User: How can a small protein grip a site that mixes strand backbone, greasy side chains and acidic groups? The target is a sialidase family protein from Mycoplasmopsis cynos.

Target: MGIPAYYLYSDDYGNSWKRQNVSFPRNLTESSMIEAKDGSIYWLLRNDRGFGATTAKHWITKSVDGGKTWINPNGDTGSNGKDLNIGNKNFDGNVFSGIGYFNLKGKDYFIFSIAKDNIRRNGSLFITDSTFNDATELFDYDFMLNQSWQKWTFCL

Starting 64-residue minibinder: HPSPGYTIESMTVVIQGPRILAALYVRKDDDDDDDDDDEEEEIEKAIQLAARLATRIARRRLRR

The predicted pose of the binder on its target:
């Protein structure tokens, strides 16, 4: 059991704000949200299991009701989210990762970055469909580890 | 704009009509492992700081 994840929300166009805690079975810290074309919200959260942890994986979850409830994006009703799957590799997941989204020819795609080592280098960009069951590495880059990933949206 | 001693880690905003969500994390600057009982107070301070930033971001997007 870890510290609850949270987000801030307003229901009056930003005139007043509240905090919403959400319980996940992980210790989660930095996070990013993005909205898909159908109005679903995807929330990627950093799993901060300490520097150098080899089993830490970021957490991904989805809401279809404006953040009021959260579900596993792959449809599994046994959990309210899932570990971010990047194949068979256990990368050090301590580095914050942003999330990007685009819809191409009616199909939703999500992109995110992962540091391949625990010193904030060997960054790789991955792409996945909306289930987040498997992600495919697109390319390797170093310079993007220090940038906000919310700005990487492929608009078509 | 962060307050002294705190850093806002990442901020993303989703806007769905009057409802705005802001994903963020507040980390205390440079004070490693001063594992004290003020975490809830720090989160409340973060709400005040983040609300100004999130409101500015959301209103800029809505006025477009």
């Amino acid at each position: 059991m870890g510290i609850p994840a949270y987000y801030l929300y307003s229901d009056d166009y930003g005139n007043s704000w509240k905090r919403q805690n959400v319980s996940f079975p992980r210790n989660l810290t930095e996070s990013s949200m993005i909205e898909a074309k159908d109005g679903s919200i995807y929330w990627l959260l950093r799993n901060d299991r300490g520097f150098g942890a080899t089993t830490a994986k970021h957490w991904i979850t989805k809401s279809v009701d404006g953040g009021k409830t959260w579900i596993n994006p792959n449809g599994d009703t046994g959990s309210n989210g899932k570990d971010l799957n990047i194949g068979n590799k256990n990368f050090d997941g301590n580095v914050f990762s942003g999330i990007g989204y685009f819809n191409l020819k009616g199909k939703d795609y999500f992109i995110f970055s992962i540091a391949k080592d625990n010193i904030r280098r060997n960054g790789s960009l991955f792409i996945t469909d909306s289930t987040f069951n498997d992600a495919t590495e697109l390319f390797d880059y170093d310079f993007m580890l220090n940038q906000s990933w919310q700005k990487w949206t492929f608009c078509l | 704009h962060p307050s002294p001693g705190y850093t806002i880690e990442s901020m993303t905003v989703v806007i769905q009509g009057p409802r705005i969500l802001a994903a963020l994390y507040v980390r205390k600057d440079d004070d490693d492992d001063d594992d004290d009982d003020d975490e809830e107070e720090e989160i409340e301070k973060a709400i005040q700081l983040a609300a100004r930033l999130a409101t500015r971001i959301a209103r800029r997007r809505l006025r477009r």

Reply: It has to satisfy polar groups while covering nonpolar ones. All structures and binding outcomes here are computed predictions, not measurements. One binder strand runs along target residues Glu30 to Glu35, a second pairs with the target backbone from Tyr6 to Ser10, and a helix covers target Trp17. The starting design is the current lead.

User: Binder Ile15, in the first strand, only grazes target Glu35. What does Ile15→His do?

Reply: The modelled interaction gets weaker. Histidine makes equally little contact with Glu35, so the contacts don't explain the loss. Isoleucine may support the strand better.

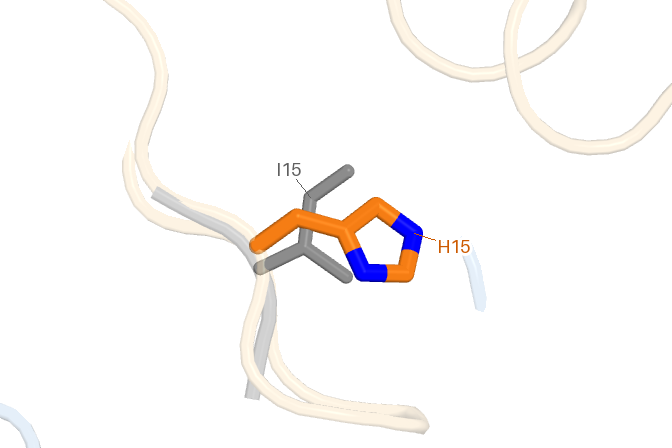
Ile15→His, with the old side chain gray and the new one orange; target residues, blue in other close-ups, are too distant to appear. In every panel, a dashed line is a polar contact in that particular model; some don't hold up in repeat predictions, and the text doesn't count them.

User: What about Arg19→Glu in the second strand? This arginine forms a salt bridge with target Asp11, rests on target Tyr9 and Gly66, and hydrogen-bonds to the Gly66 backbone.

Reply: Predicted affinity is far lower, and the variant cannot be placed reliably on the target. Reversing the charge probably turns attraction to Asp11 into repulsion.

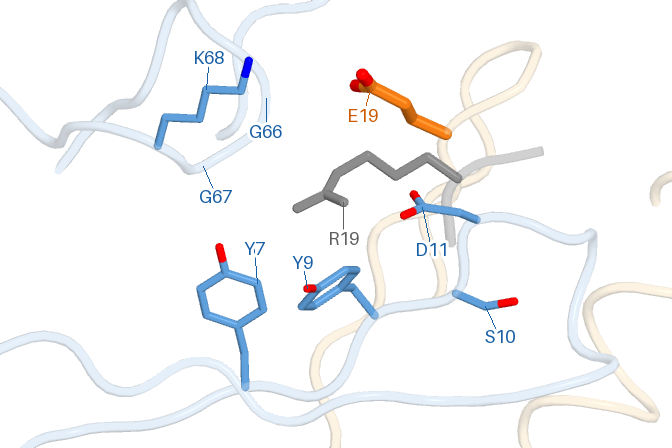
Arg19→Glu, with target residues including Tyr9, Asp11 and Gly66.

User: And Glu39→Gln + Ile47→Met in the helix? Glu39 has no lasting target contact, while Ile47 touches target Leu8 and Arg19.

Reply: Predicted binding is about the same, so neither edit is kept. Gln39 brushes target Ile3, and Met47 retains both partners, suggesting that another nonpolar side chain can serve there.

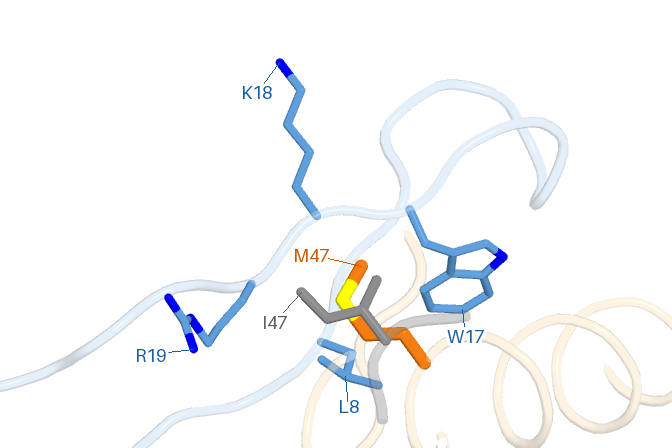
Ile47→Met, with target Leu8, Trp17, Lys18 and Arg19.

User: Binder Glu9, in the first strand, lies against target Glu30, acid beside acid. How does Glu9→Ala fare?

Reply: The modelled interaction is essentially unchanged, and the current lead stays. Alanine still touches Glu30 without the like charge, so that repulsion apparently costs little.

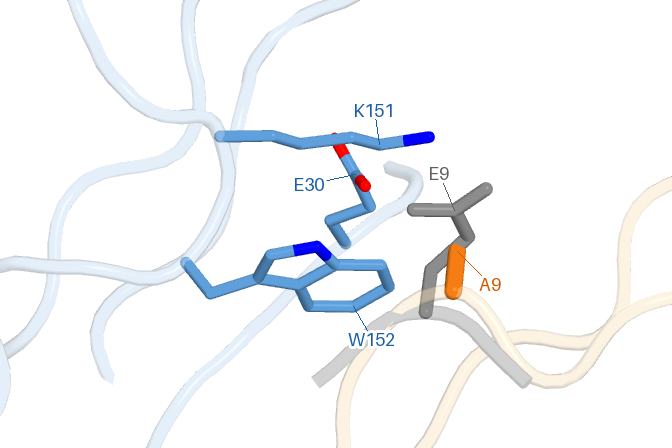
Glu9→Ala, with target Glu30, Lys151 and Trp152.

User: What about Glu9→Ala + Leu24→Val? Leu24, in the second strand, rests against target Tyr6 and Leu8.

Reply: Predicted affinity is higher, and this variant becomes the current lead. Val24 keeps the Leu8 contact and makes a backbone hydrogen bond to target Tyr6, which binder Ile47 now also touches. Ala9 only skims target Glu30. Since Glu9→Ala alone makes no difference, valine likely drives the gain, perhaps because side chains branched at the beta carbon favor strands.

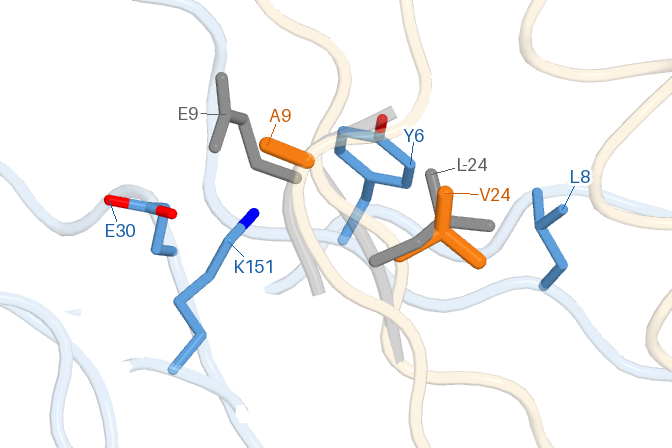
Glu9→Ala + Leu24→Val, with target Tyr6, Leu8, Glu30 and Lys151.

User: How about Thr12→Ser + Val24→Leu? Val24 has those Tyr6 and Leu8 contacts, and first-strand Thr12 touches target Ser32 and hydrogen-bonds to the target Met33 backbone.

Reply: The pair is predicted to impair binding. Ser12 keeps threonine's contacts, while Leu24 still touches Leu8 but bonds through its backbone to target Ser31 instead of Tyr6. Both edits remove beta branching, which may matter, but their effects cannot be separated.

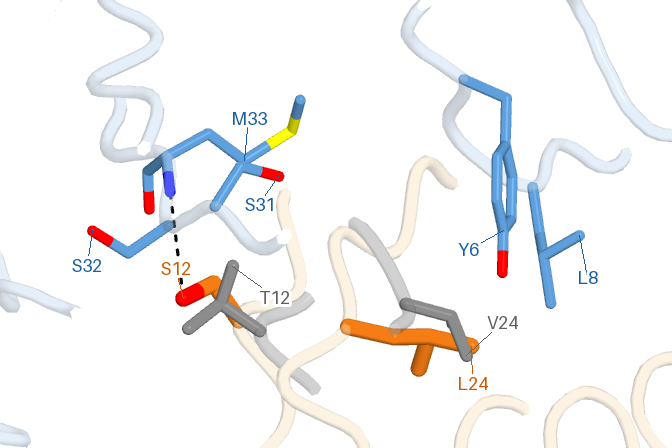
Thr12→Ser + Val24→Leu, with target Tyr6, Leu8, Ser31, Ser32 and Met33.

User: What does Ile15→Met + Thr55→Arg do? Ile15 grazes target Glu35. In the helix, Thr55 sits on target Gly14, hydrogen-bonding to its backbone and to target Trp17.

Reply: It weakens the modelled interaction. Met15 remains marginal, and Arg55 loses both hydrogen bonds, only brushing target Gly14 and Asn15. Arginine may be too long for this spot, though the methionine could also contribute.

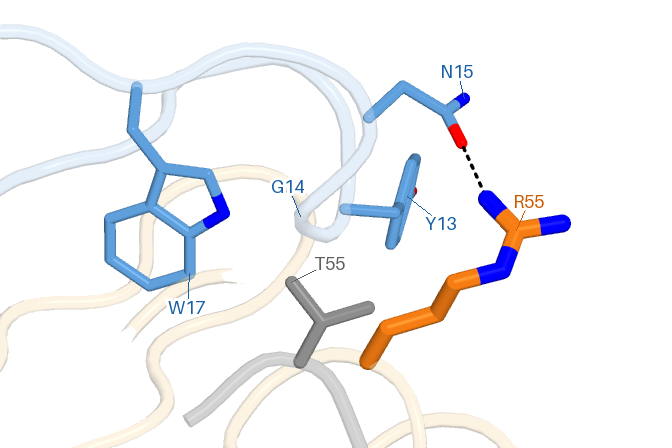
Thr55→Arg, with target Tyr13, Gly14, Asn15 and Trp17.

User: And Pro18→Glu + Ile20→Ser? Pro18, in the loop between the strands, makes backbone hydrogen bonds with target Asp12 and Tyr13 and leans on that tyrosine. Ile20 pairs with target Ser10 and touches target Tyr13 and Trp17.

Reply: Predicted affinity drops. The backbone bonds survive, but Ser20 loses Tyr13, and Glu18 lies against target Asp11. Less aromatic coverage, neighboring acids or a looser loop could each be responsible.

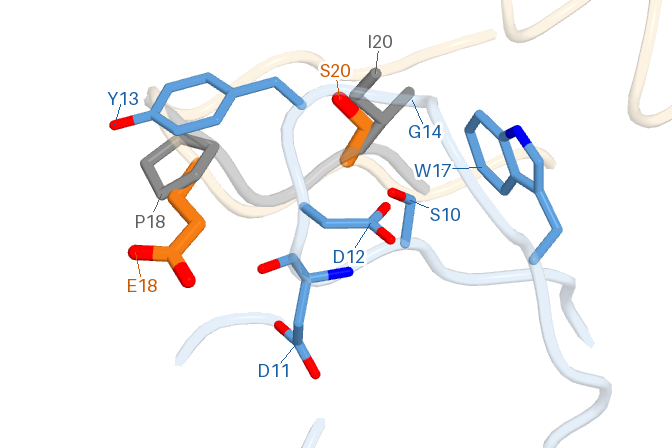
Pro18→Glu + Ile20→Ser, with target residues including Asp11, Tyr13 and Trp17.

User: What about Thr55→Ile, replacing the threonine that hydrogen-bonds to target Gly14 and Trp17?

Reply: This edit is predicted to impair binding. Isoleucine touches both residues but bonds to neither, and binder Arg59 loses its hydrogen bonds to target Tyr13 and Asn15. Together with the arginine variant, this suggests that threonine's hydroxyl matters.

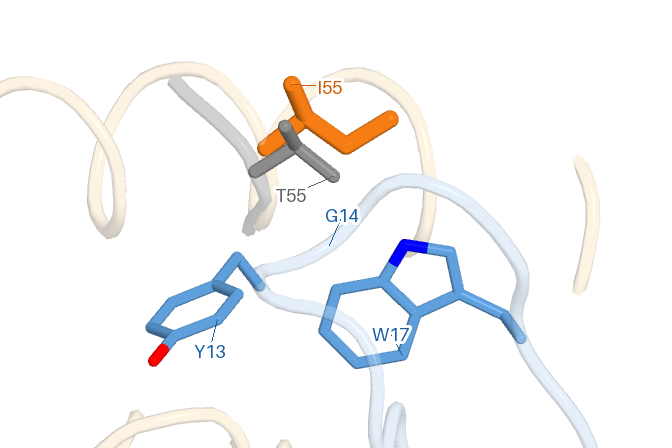
Thr55→Ile, with target Tyr13, Gly14 and Trp17.

User: How does Pro18→Tyr + Tyr25→Lys fare? Pro18 meets target Asp12 and Tyr13, while second-strand Tyr25 lies on target Thr29 and Glu30.

Reply: The modelled interaction gets weaker. Tyr18 preserves proline's contacts, while Lys25 loses Thr29 and touches Glu30 without forming a salt bridge. The cost may come from losing the ring at 25, proline's rigidity, or both.

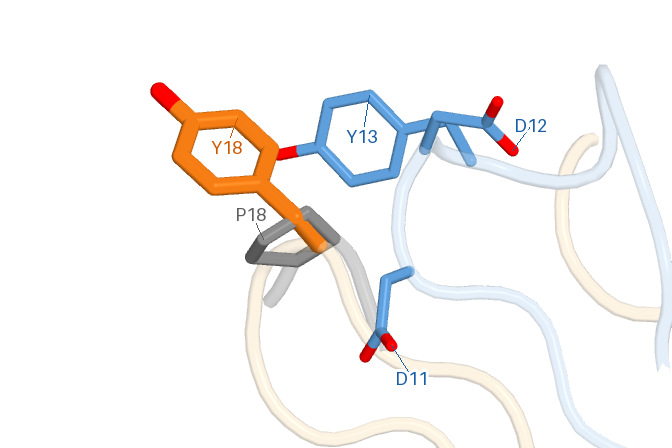
Pro18→Tyr, with target Asp11, Asp12 and Tyr13.

User: Binder Ala23, in the second strand, sits against target Ser32 and Met33. What does Ala23→Asp do?

Reply: Predicted affinity holds about level, and the edit is not kept. Aspartate retains those contacts and hydrogen-bonds to target Ser31 and the Ser32 backbone. The new bonds may only repay the cost of stripping water from its charge.

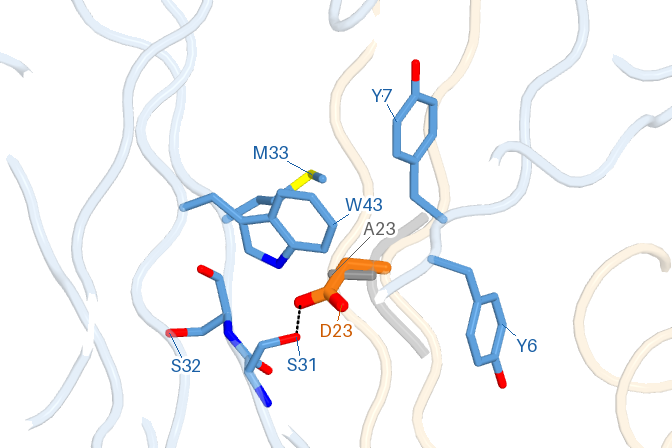
Ala23→Asp, with target residues including Ser31, Ser32, Met33 and Trp43.

User: And Ala9→Ile, where alanine just reaches target Glu30?

Reply: Predicted affinity is lower, although isoleucine makes fuller contact with Glu30. The contacts offer no clear reason, but a branched, greasy group may suit this polar spot poorly.

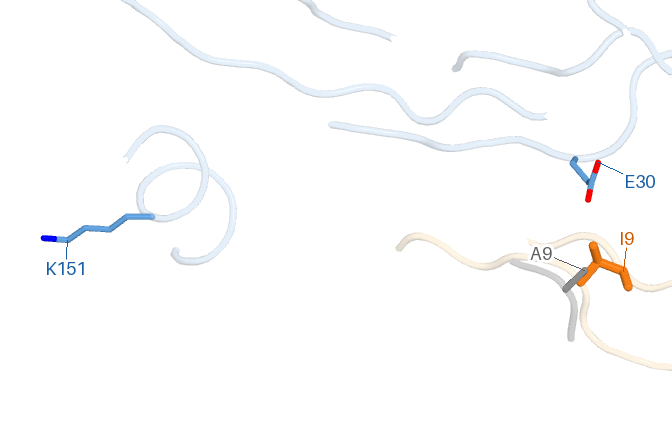
Ala9→Ile, with target Glu30 and Lys151.

User: What about Ala9→Val + Ser10→Gly? Ala9 skims target Glu30, and binder Ser10 rests on target Phe96.

Reply: Together they weaken the modelled interaction. Neither new residue keeps a consistent target contact. Glycine removes a side chain and may loosen the strand, but valine could share the blame.

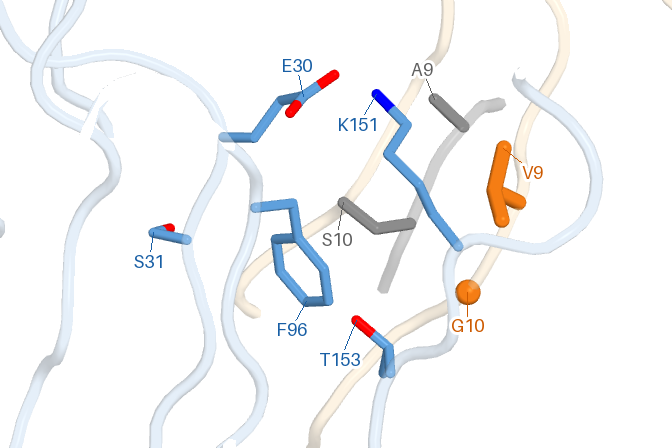
Ala9→Val + Ser10→Gly, with target residues including Glu30, Ser31 and Phe96.

User: Binder Ala54, in the helix, lies against target Trp17. How does Ala54→Leu fare?

Reply: It is predicted to impair binding. Leucine still touches Trp17, but binder Thr55 no longer nestles against target Gly14, and binder Arg59 loses its bond to target Tyr13. The extra bulk probably shifts the helix.

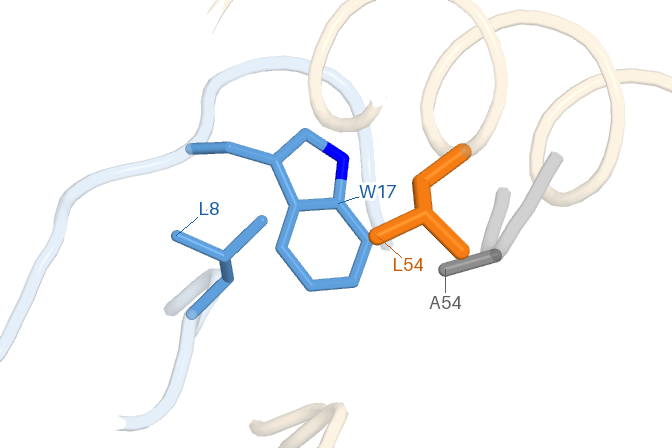
Ala54→Leu, with target Leu8 and Trp17.

User: What does Leu21→Ile do? This second-strand leucine touches target Tyr7, Met33, Ile41 and Gly66.

Reply: The modelled interaction gets stronger, making this variant the current lead. Ile21 keeps all those partners except Ile41, and binder Ala23 now reaches target Trp43. Beta branching may again steady the strand or seat it better on this nonpolar patch.

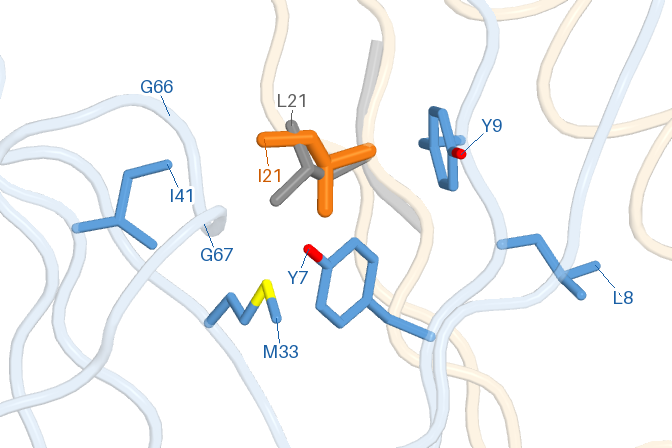
Leu21→Ile, with target residues including Tyr7, Met33, Ile41 and Gly66.

User: And Ala54→Val, at the alanine facing target Trp17?

Reply: Predicted affinity is much lower. Valine still touches Trp17, while binder Ala23 loses target Trp43 and binder Ser10 loses target Glu30. As with leucine, crowding is plausible, and valine's poor fit in helices may add to the penalty.

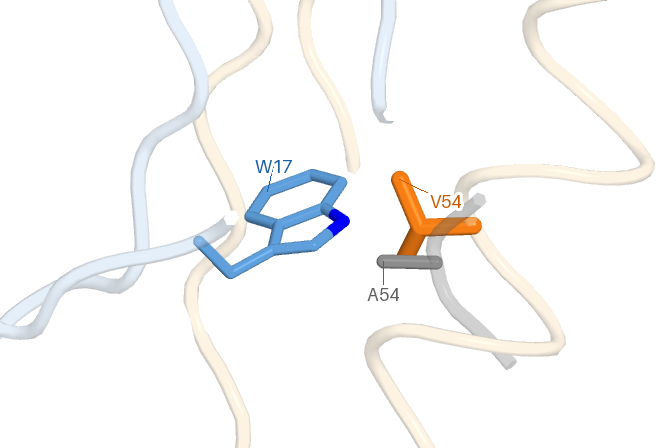
Ala54→Val, with target Trp17.

User: Which design comes out best overall?

Reply: The one carrying Glu9→Ala + Leu21→Ile + Leu24→Val, whose predicted affinity is far higher than the starting design's.

Its sequence: HPSPGYTIASMTVVIQGPRIIAAVYVRKDDDDDDDDDDEEEEIEKAIQLAARLATRIARRRLRR

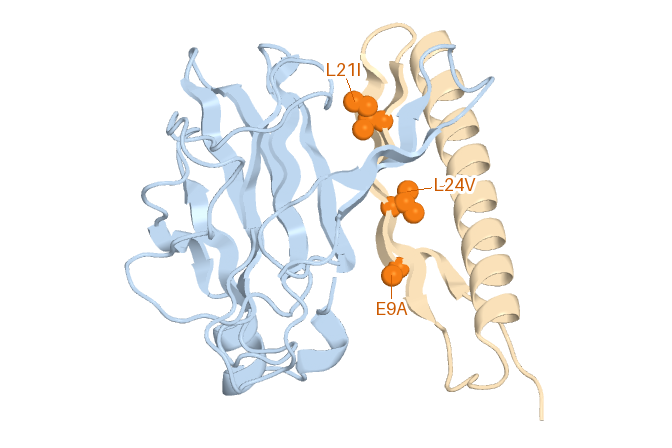
The final complex, with the target pale blue, the binder pale orange and the side chains changed from the start as orange spheres.

User: What does this target want from a binder?

Reply: The predictions favor backbone pairing from binder residues 18 to 24, with beta-branched nonpolar side chains at 21 and 24: isoleucine against target Tyr7 and Met33, and valine against target Leu8. They also favor arginine at binder position 19, beside target Asp11. On the helix, they favor a small alanine at 54 against target Trp17 and a hydrogen-bonding threonine at 55.

Binder Ser10, Thr12, Pro18, Ile20 and Tyr25 seem worth keeping, though that evidence comes only from paired edits. Binder Val14, Gln16 and Arg27 also contact the target but are never varied, while positions 23 and 47 show some tolerance.

The predictions argue against an acid at binder position 19, extra bulk at 54, losing the hydroxyl at 55, isoleucine at 9 and histidine at 15.